# A nanobody against an archaeal glutaredoxin family protein

The target is a glutaredoxin family protein from Candidatus Bathyarchaeota archaeon.

Target sequence: METVIVDGTNTKNKVFLYTLSTCGWCKKLRELLSENSVRYEYMELDKATREDQLEAVEELKARKLPVAFPITVINDETVIQGFKKDELVGALGL

Starting nanobody, numbered sequentially along the chain: QVQLQESGGGLVQAGGSLRLSCAASGSISDDDSMGWYRQAPGKQREFVAISYSGFTIYAGSVKGRFTISRDNAKNTVYLQMNSLEPEDTAVYYCNVFKNNEYYWGQGTQVTVSA

Predicted starting complex, target first:
Amino acid sequence: METVIVDGTNTKNKVFLYTLSTCGWCKKLRELLSENSVRYEYMELDKATREDQLEAVEELKARKLPVAFPITVINDETVIQGFKKDELVGALGL
Amino acid sequence: QVQLQESGGGLVQAGGSLRLSCAASGSISDDDSMGWYRQAPGKQREFVAISYSGFTIYAGSVKGRFTISRDNAKNTVYLQMNSLEPEDTAVYYCNVFKNNEYYWGQGTQVTVSA
């Protein structure tokens, strides 16, 4: 499984993103995180192996979420689907 | 608000084919995802396929038999279903993710007889 870590001085939360490389909302999400110096890890699902894609789909199914991107997982607990700026700012304390 | 209308469902014998269509109100762009879900009696709604900017994912149970495609000029997504099995019997729902919001159709019934 290939993921990318984007370093940052704000490590208050563990942040993981499910993204697509061609997704405009995913780009805006990463811009928001970088503008606030948030350390995060992300996967580009369209560049992932088929096995990793299916694993992500099963994870979304287990959480009763549709397959839509971006998805932000905070501290392995809180999930925000889509680029919902006000929710992201609140959840991350930005 | 996006309104979605599915069509093309019906009764088909096992081994047969159907093509589902879903028309969306308003413009659908490359940044919008379109997809299909289904719900069989007594089961949870399950993912079937998604199309986003040339990228597709299929559920393992339908891979190789179903093909999703879209025509953005017509704001329409299609699901070509081949080699249908009785286990494919379900209500099929169109789904669009646009402007960070989900939109769902009312569903179209597909029934596959033995």

All structures and outcomes here are computed predictions, not assay measurements.

## Trial 1: S53H/F55I

Both mutations lie in the binder's CDR2, where S53 grazes target T22 and F55 rests against target L20, L45, D46 and Q53. For binding the target, the pair is predicted to be detrimental. The variant has no reliable pose. Losing a broad aromatic face is a plausible cause, but the two effects cannot be separated.

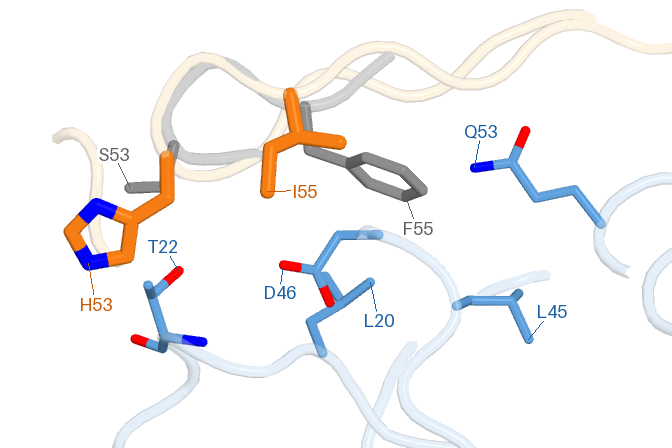
F55I and S53H near target L20, T22, L45, D46 and Q53, with old side chains gray, new ones orange and target residues blue. These views use one predicted model apiece and draw its polar contacts as dashes; the discussion ignores those that don't recur across predictions.

## Trial 2: D31E/F97Y

D31 in CDR1 brushes target T22 and G24, while F97 in CDR3 lies against target A68 and G82. The computed verdict is unfavorable. E31 finds no lasting partner, and both Y97 and binder N100 lose contact with G82, although binder Y52 gains hydrogen bonds to the backbone of target T22 and G24. The added hydroxyl at 97 may fit poorly against the small target residues.

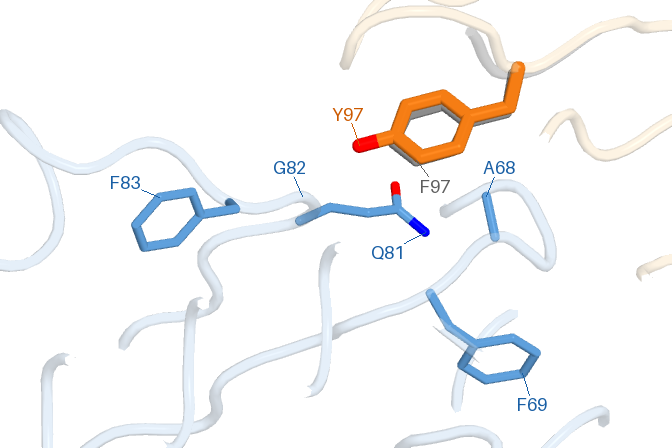
F97Y beside target A68, Q81 and G82.

## Trial 3: F97L/Y102N

In CDR3, F97 covers target A68 and G82, and Y102 contacts target P66, A68 and Q81, hydrogen-bonding to the last. The predicted interface is likely worse than the baseline's. L97 reaches only A68, and N102 keeps only the hydrogen bond. Shedding two rings at once probably leaves this patch too thinly covered.

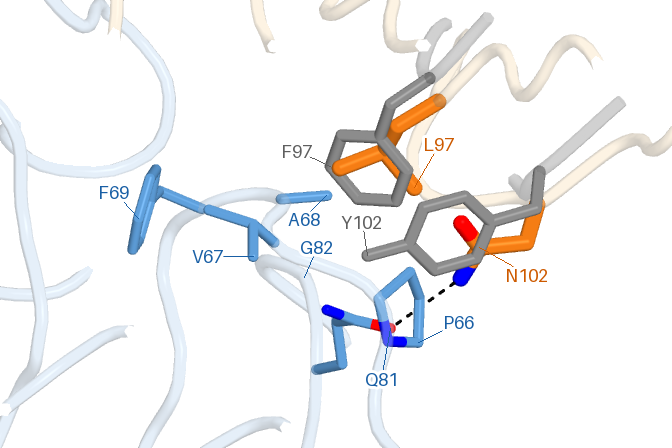
Y102N and F97L beside target P66, A68, Q81 and G82.

## Trial 4: F55L/F97Y

Binder F55 meets target L20, L45, D46 and Q53, and binder F97 meets target A68 and G82. The variant is predicted to be a much worse binder. It adopts no dependable pose, so contacts cannot explain the loss.

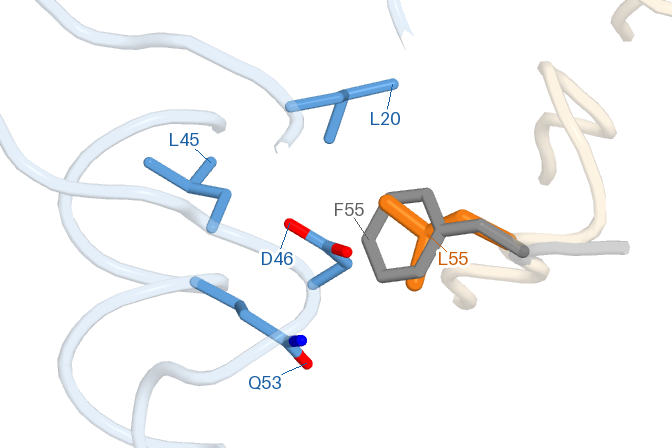
F55L beside target L20, L45, D46 and Q53.

## Trial 5: Y52F/Y102Q

Y52 in CDR2 leans on target L20 and C23, and Y102 in CDR3 spans target P66, A68 and Q81. As far as predicted binding goes, the pair is beneficial, and it becomes the baseline.

F52 keeps both contacts, so the hydroxyl appears dispensable on this largely nonpolar patch. Q102 retains P66, and binder F97 now also reaches Q81. A slimmer residue at 102 may let that ring settle, though neither mutation can claim the gain alone.

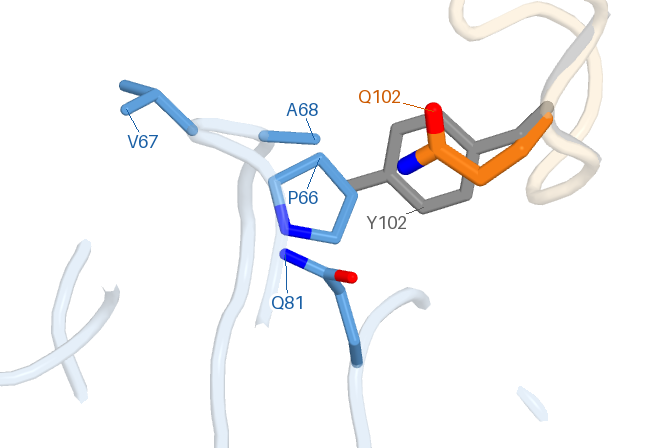
Y102Q beside target P66, A68 and Q81.

## Trial 6: F97Y/N100E

Binder F97 now touches target A68, Q81 and G82. Nearby in CDR3, N100 sits against target W25, G82 and F83 and hydrogen-bonds to the F83 backbone. The computed verdict is strongly detrimental. No trustworthy pose emerges. A charge may be costly between aromatic residues, but F97Y could also be responsible.

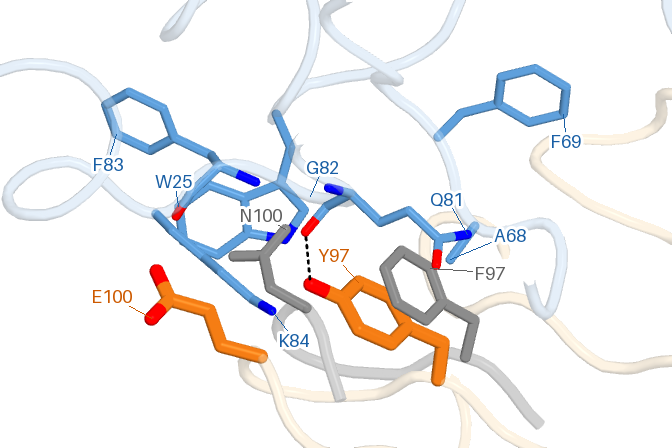
F97Y and N100E near target W25, A68, Q81, G82 and F83.

## Trial 7: Y58V/F97V

Y58 in CDR2 only skims target L54, while F97 covers target A68, Q81 and G82. The modelled interface is likely far worse than the baseline's. V58 still skims L54, but V97 holds only A68. The contacts point toward position 97, where valine seems too short to span the patch.

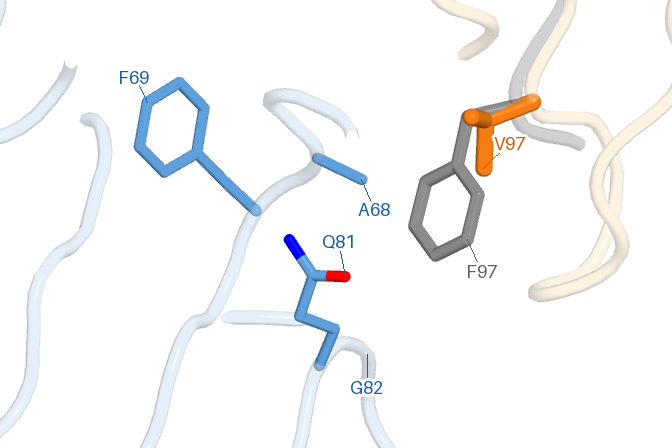
F97V beside target A68, Q81 and G82.

## Trial 8: F97A/N100M

Together, binder F97 and N100 engage target W25, A68 and the stretch from Q81 to F83. This variant is expected to bind much more weakly. Its pose is unresolved. Alanine removes a ring and methionine removes a hydrogen-bonding amide, and either loss might loosen CDR3.

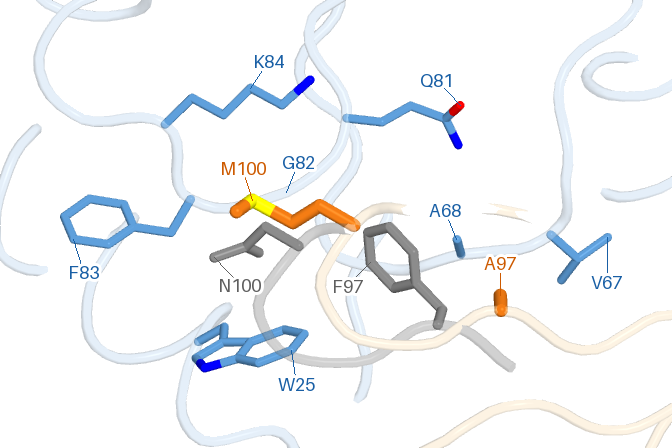
N100M and F97A near target W25, A68, Q81, G82 and F83.

## Trial 9: F55L/F97Y

This pair returns on the Y52F/Y102Q baseline, where F55 touches target L20, L45, D46 and Q53, and F97 touches target A68, Q81 and G82. For predicted binding, it is again strongly detrimental. This time there is a pose: L55 misses Q53, Y97 keeps only A68, and binder N100 loses target W25. Both replacements appear to cover less of the target than phenylalanine does.

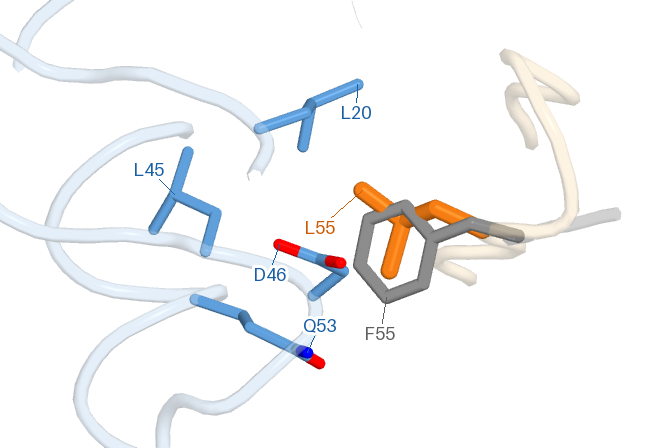
F55L among target L20, L45, D46 and Q53.

## Trial 10: S33Q/S53H

S33 in CDR1 has no consistent target contact, and S53 in CDR2 grazes target T22. The computed verdict is favorable, and both mutations join the baseline.

Q33 hydrogen-bonds to the backbone of target F69, plausibly because glutamine bridges a gap that serine cannot. H53 still only grazes T22, while binder F52 now rests on it. The presence of S53H here suggests that F55I was the liability in trial 1, though the backgrounds differ.

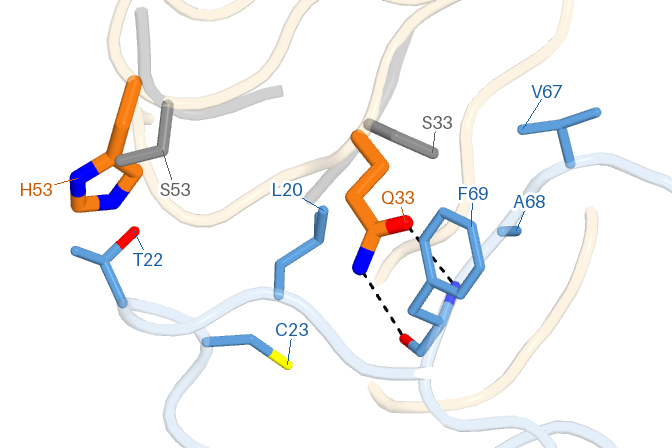
S33Q and S53H near target T22 and F69.

## Trial 11: F52V/F97N

Binder F52 lies across target L20, T22 and C23, and binder F97 across target A68, Q81 and G82. The predicted interface is likely poorer than the baseline's. V52 keeps only L20 and N97 only A68. Binder H53 moves against T22, which apparently does not make up for two missing rings.

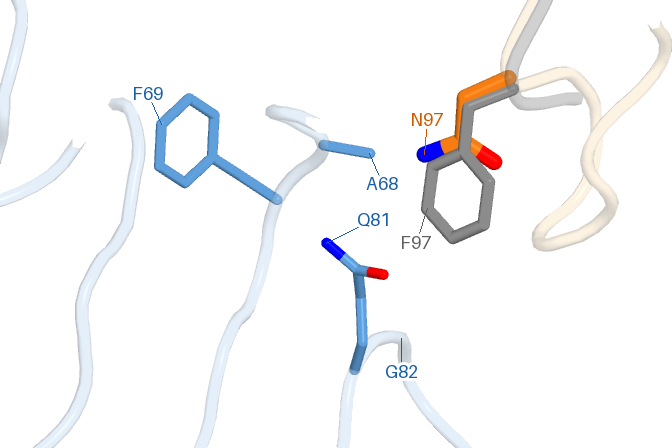
F97N beside target A68, Q81 and G82.

## Trial 12: F52R/F97L

The same two rings are replaced, F52 from target L20, T22 and C23, and F97 from target A68, Q81 and G82. The prediction is a far weaker binder. R52 retains L20 and C23, L97 only A68, and binder Q33 shifts its backbone hydrogen bond from target F69 to V67. Reduced packing and a charge on a nonpolar patch may both contribute.

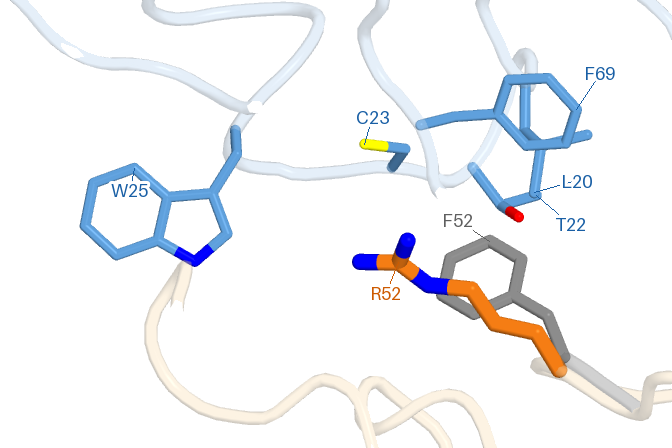
F52R beside target L20, T22 and C23.

## Trial 13: Q33V/F52M

Binder Q33 bonds to the backbone of target F69, and F52 covers target L20, T22 and C23. Where binding is concerned, the pair is predicted to be very harmful. V33 cannot form that hydrogen bond and merely brushes target V67, while M52 loses T22. Binder Q102, hydrogen-bonded to target Q81 in the current baseline, also lets go. Fresh packing by binder H53 and I57 seems a poor exchange for these polar links.

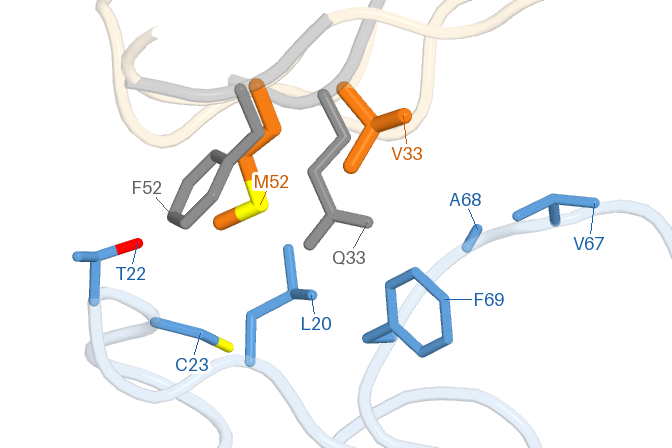
F52M and Q33V near target L20, T22, C23, V67 and F69.

## Trial 14: F55Y/F97G

In this baseline, F55 contacts target L20, D46 and Q53, and F97 contacts target A68, Q81 and G82. The computed verdict is strongly unfavorable. No reliable pose is found. Glycine removes the side chain at 97 and may make the loop more flexible, but its share of the loss is unknown.

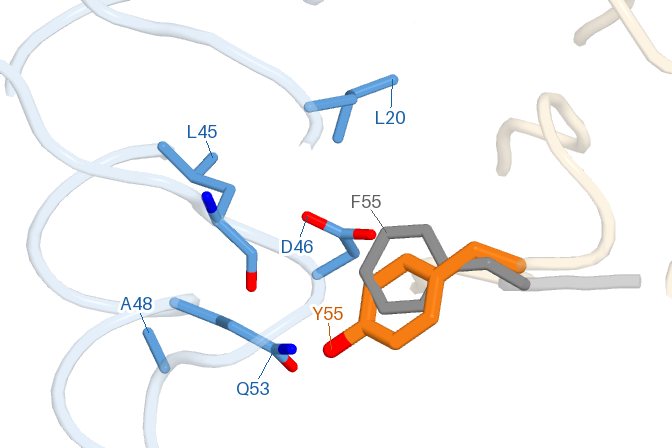
F55Y, laid onto the earlier design's pose, beside target L20, D46 and Q53.

## Trial 15: F55Y/N100D

Binder F55 touches target L20, D46 and Q53, while N100 touches target W25, G82 and F83 and bonds to the F83 backbone. The modelled interface is likely much worse than the baseline's. The pose shifts: Y55 keeps only D46, D100 loses W25 while retaining its hydrogen bond, and binder Q102 loses its bond to target Q81. Both mutations nearly preserve shape, so added polarity is a plausible cause.

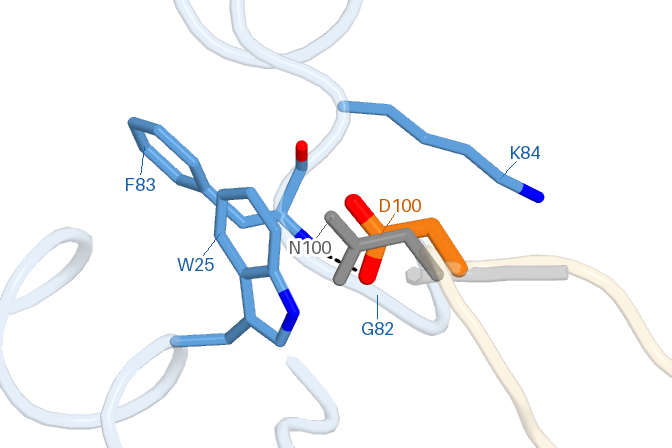
N100D beside target W25, G82 and F83.

## Trial 16: I50F/A59D

In CDR2, I50 contacts target V67 and A59 skims target L54. The variant is predicted to be a better binder and becomes the baseline.

F50 reaches target L20 and F69 as well as V67, and binder I57 gains contact with target V57. D59 sits near the like charge of target E58, which would ordinarily be unfavorable. Fuller hydrophobic packing by F50 is the likelier source of the gain, although it is not tested alone.

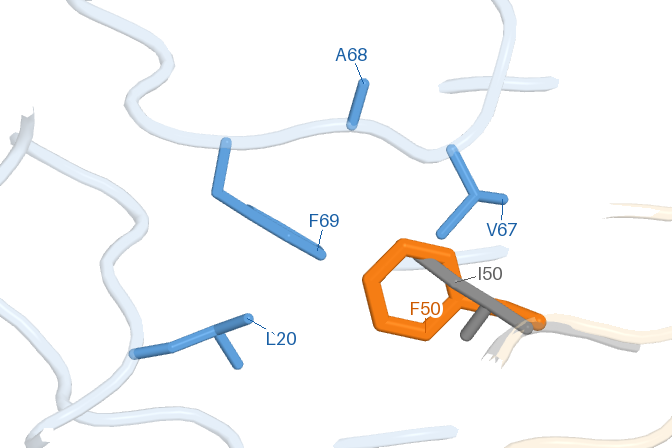
I50F among target L20, V67 and F69.

## Trial 17: F52R/N100Q

Binder F52 covers target L20, T22 and C23, and N100 engages target W25, G82 and F83. For binding the target, the pair is computed to be detrimental.

Q100 preserves the contacts of asparagine, including the backbone hydrogen bond. R52 bonds to the side chain and backbone of T22, but binder H53 loses the bond it makes to T22 in this baseline, and binder F97 loses target Q81. The new hydrogen bonds may largely displace an existing one, at the price of an aromatic ring.

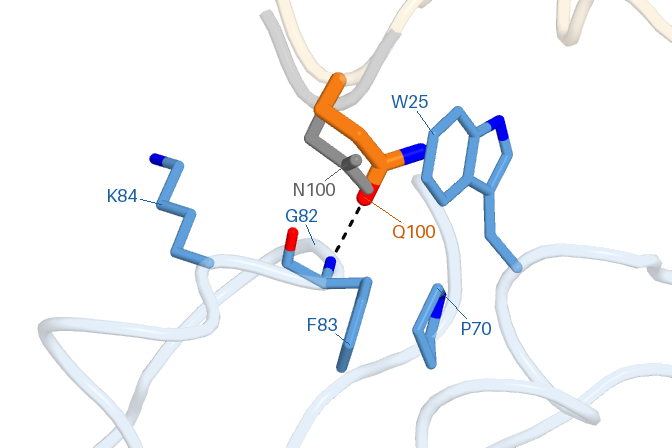
N100Q beside target W25, G82 and F83.

## Trial 18: F52Q/N100Y

Again F52 starts on target L20, T22 and C23, and N100 on target W25, G82 and F83. The predicted verdict is unfavorable. Q52 bonds to T22 but gives up C23, and Y100 contacts only target K84, perhaps being too bulky for the asparagine's niche. Binder H53 and Q102 also lose their hydrogen bonds to target T22 and Q81.

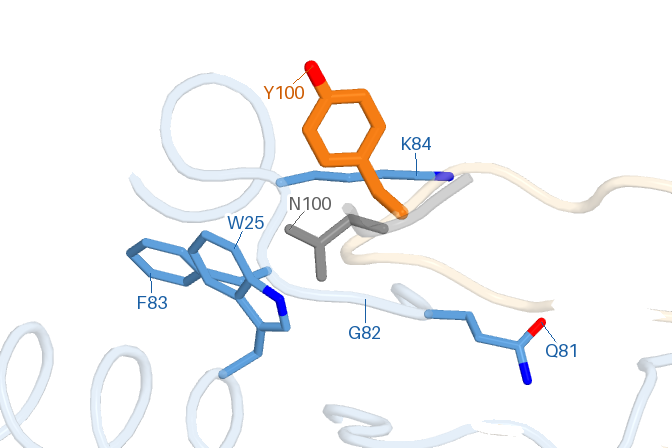
N100Y near target W25, G82, F83 and K84.

## What the target wants from a binder

The best design is that of trial 16, carrying S33Q/I50F/Y52F/S53H/A59D/Y102Q. It is predicted to bind far better than the starting nanobody, with a confidently modelled interface.

Final sequence: QVQLQESGGGLVQAGGSLRLSCAASGSISDDDQMGWYRQAPGKQREFVAFSFHGFTIYDGSVKGRFTISRDNAKNTVYLQMNSLEPEDTAVYYCNVFKNNEQYWGQGTQVTVSA

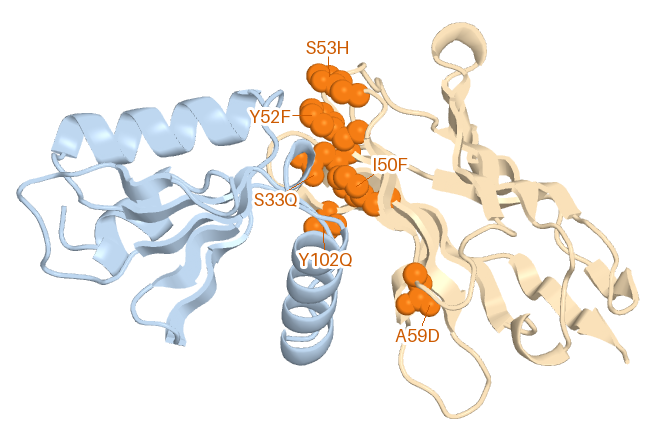
The final complex, with the target pale blue, the binder pale orange and side chains that differ from the start as orange spheres.

The predictions favor phenylalanine at four binder positions: F50 on target L20, V67 and F69; F52 on L20, T22 and C23; F55 on L20, L45, D46 and Q53; and F97 on A68, Q81 and G82. Binder Y37, F47, I57 and W104, never varied, add packing on target V57, P66 and V67.

Around these rings, the predictions favor neutral polar side chains of suitable reach. Binder Q33 and N100 hydrogen-bond to the backbone of target F69 and F83, while H53 and Q102 bond to target T22 and Q81.

They disfavor trading F52, F55 or F97 for aliphatic or more polar residues, even tyrosine, and placing an acidic or bulky residue at 100. Every trial pairs two mutations, so these preferences are inferred from recurring patterns. Binder D59 and K63 remain near the like charges of target E58 and R50, and nothing here shows that either is worth copying.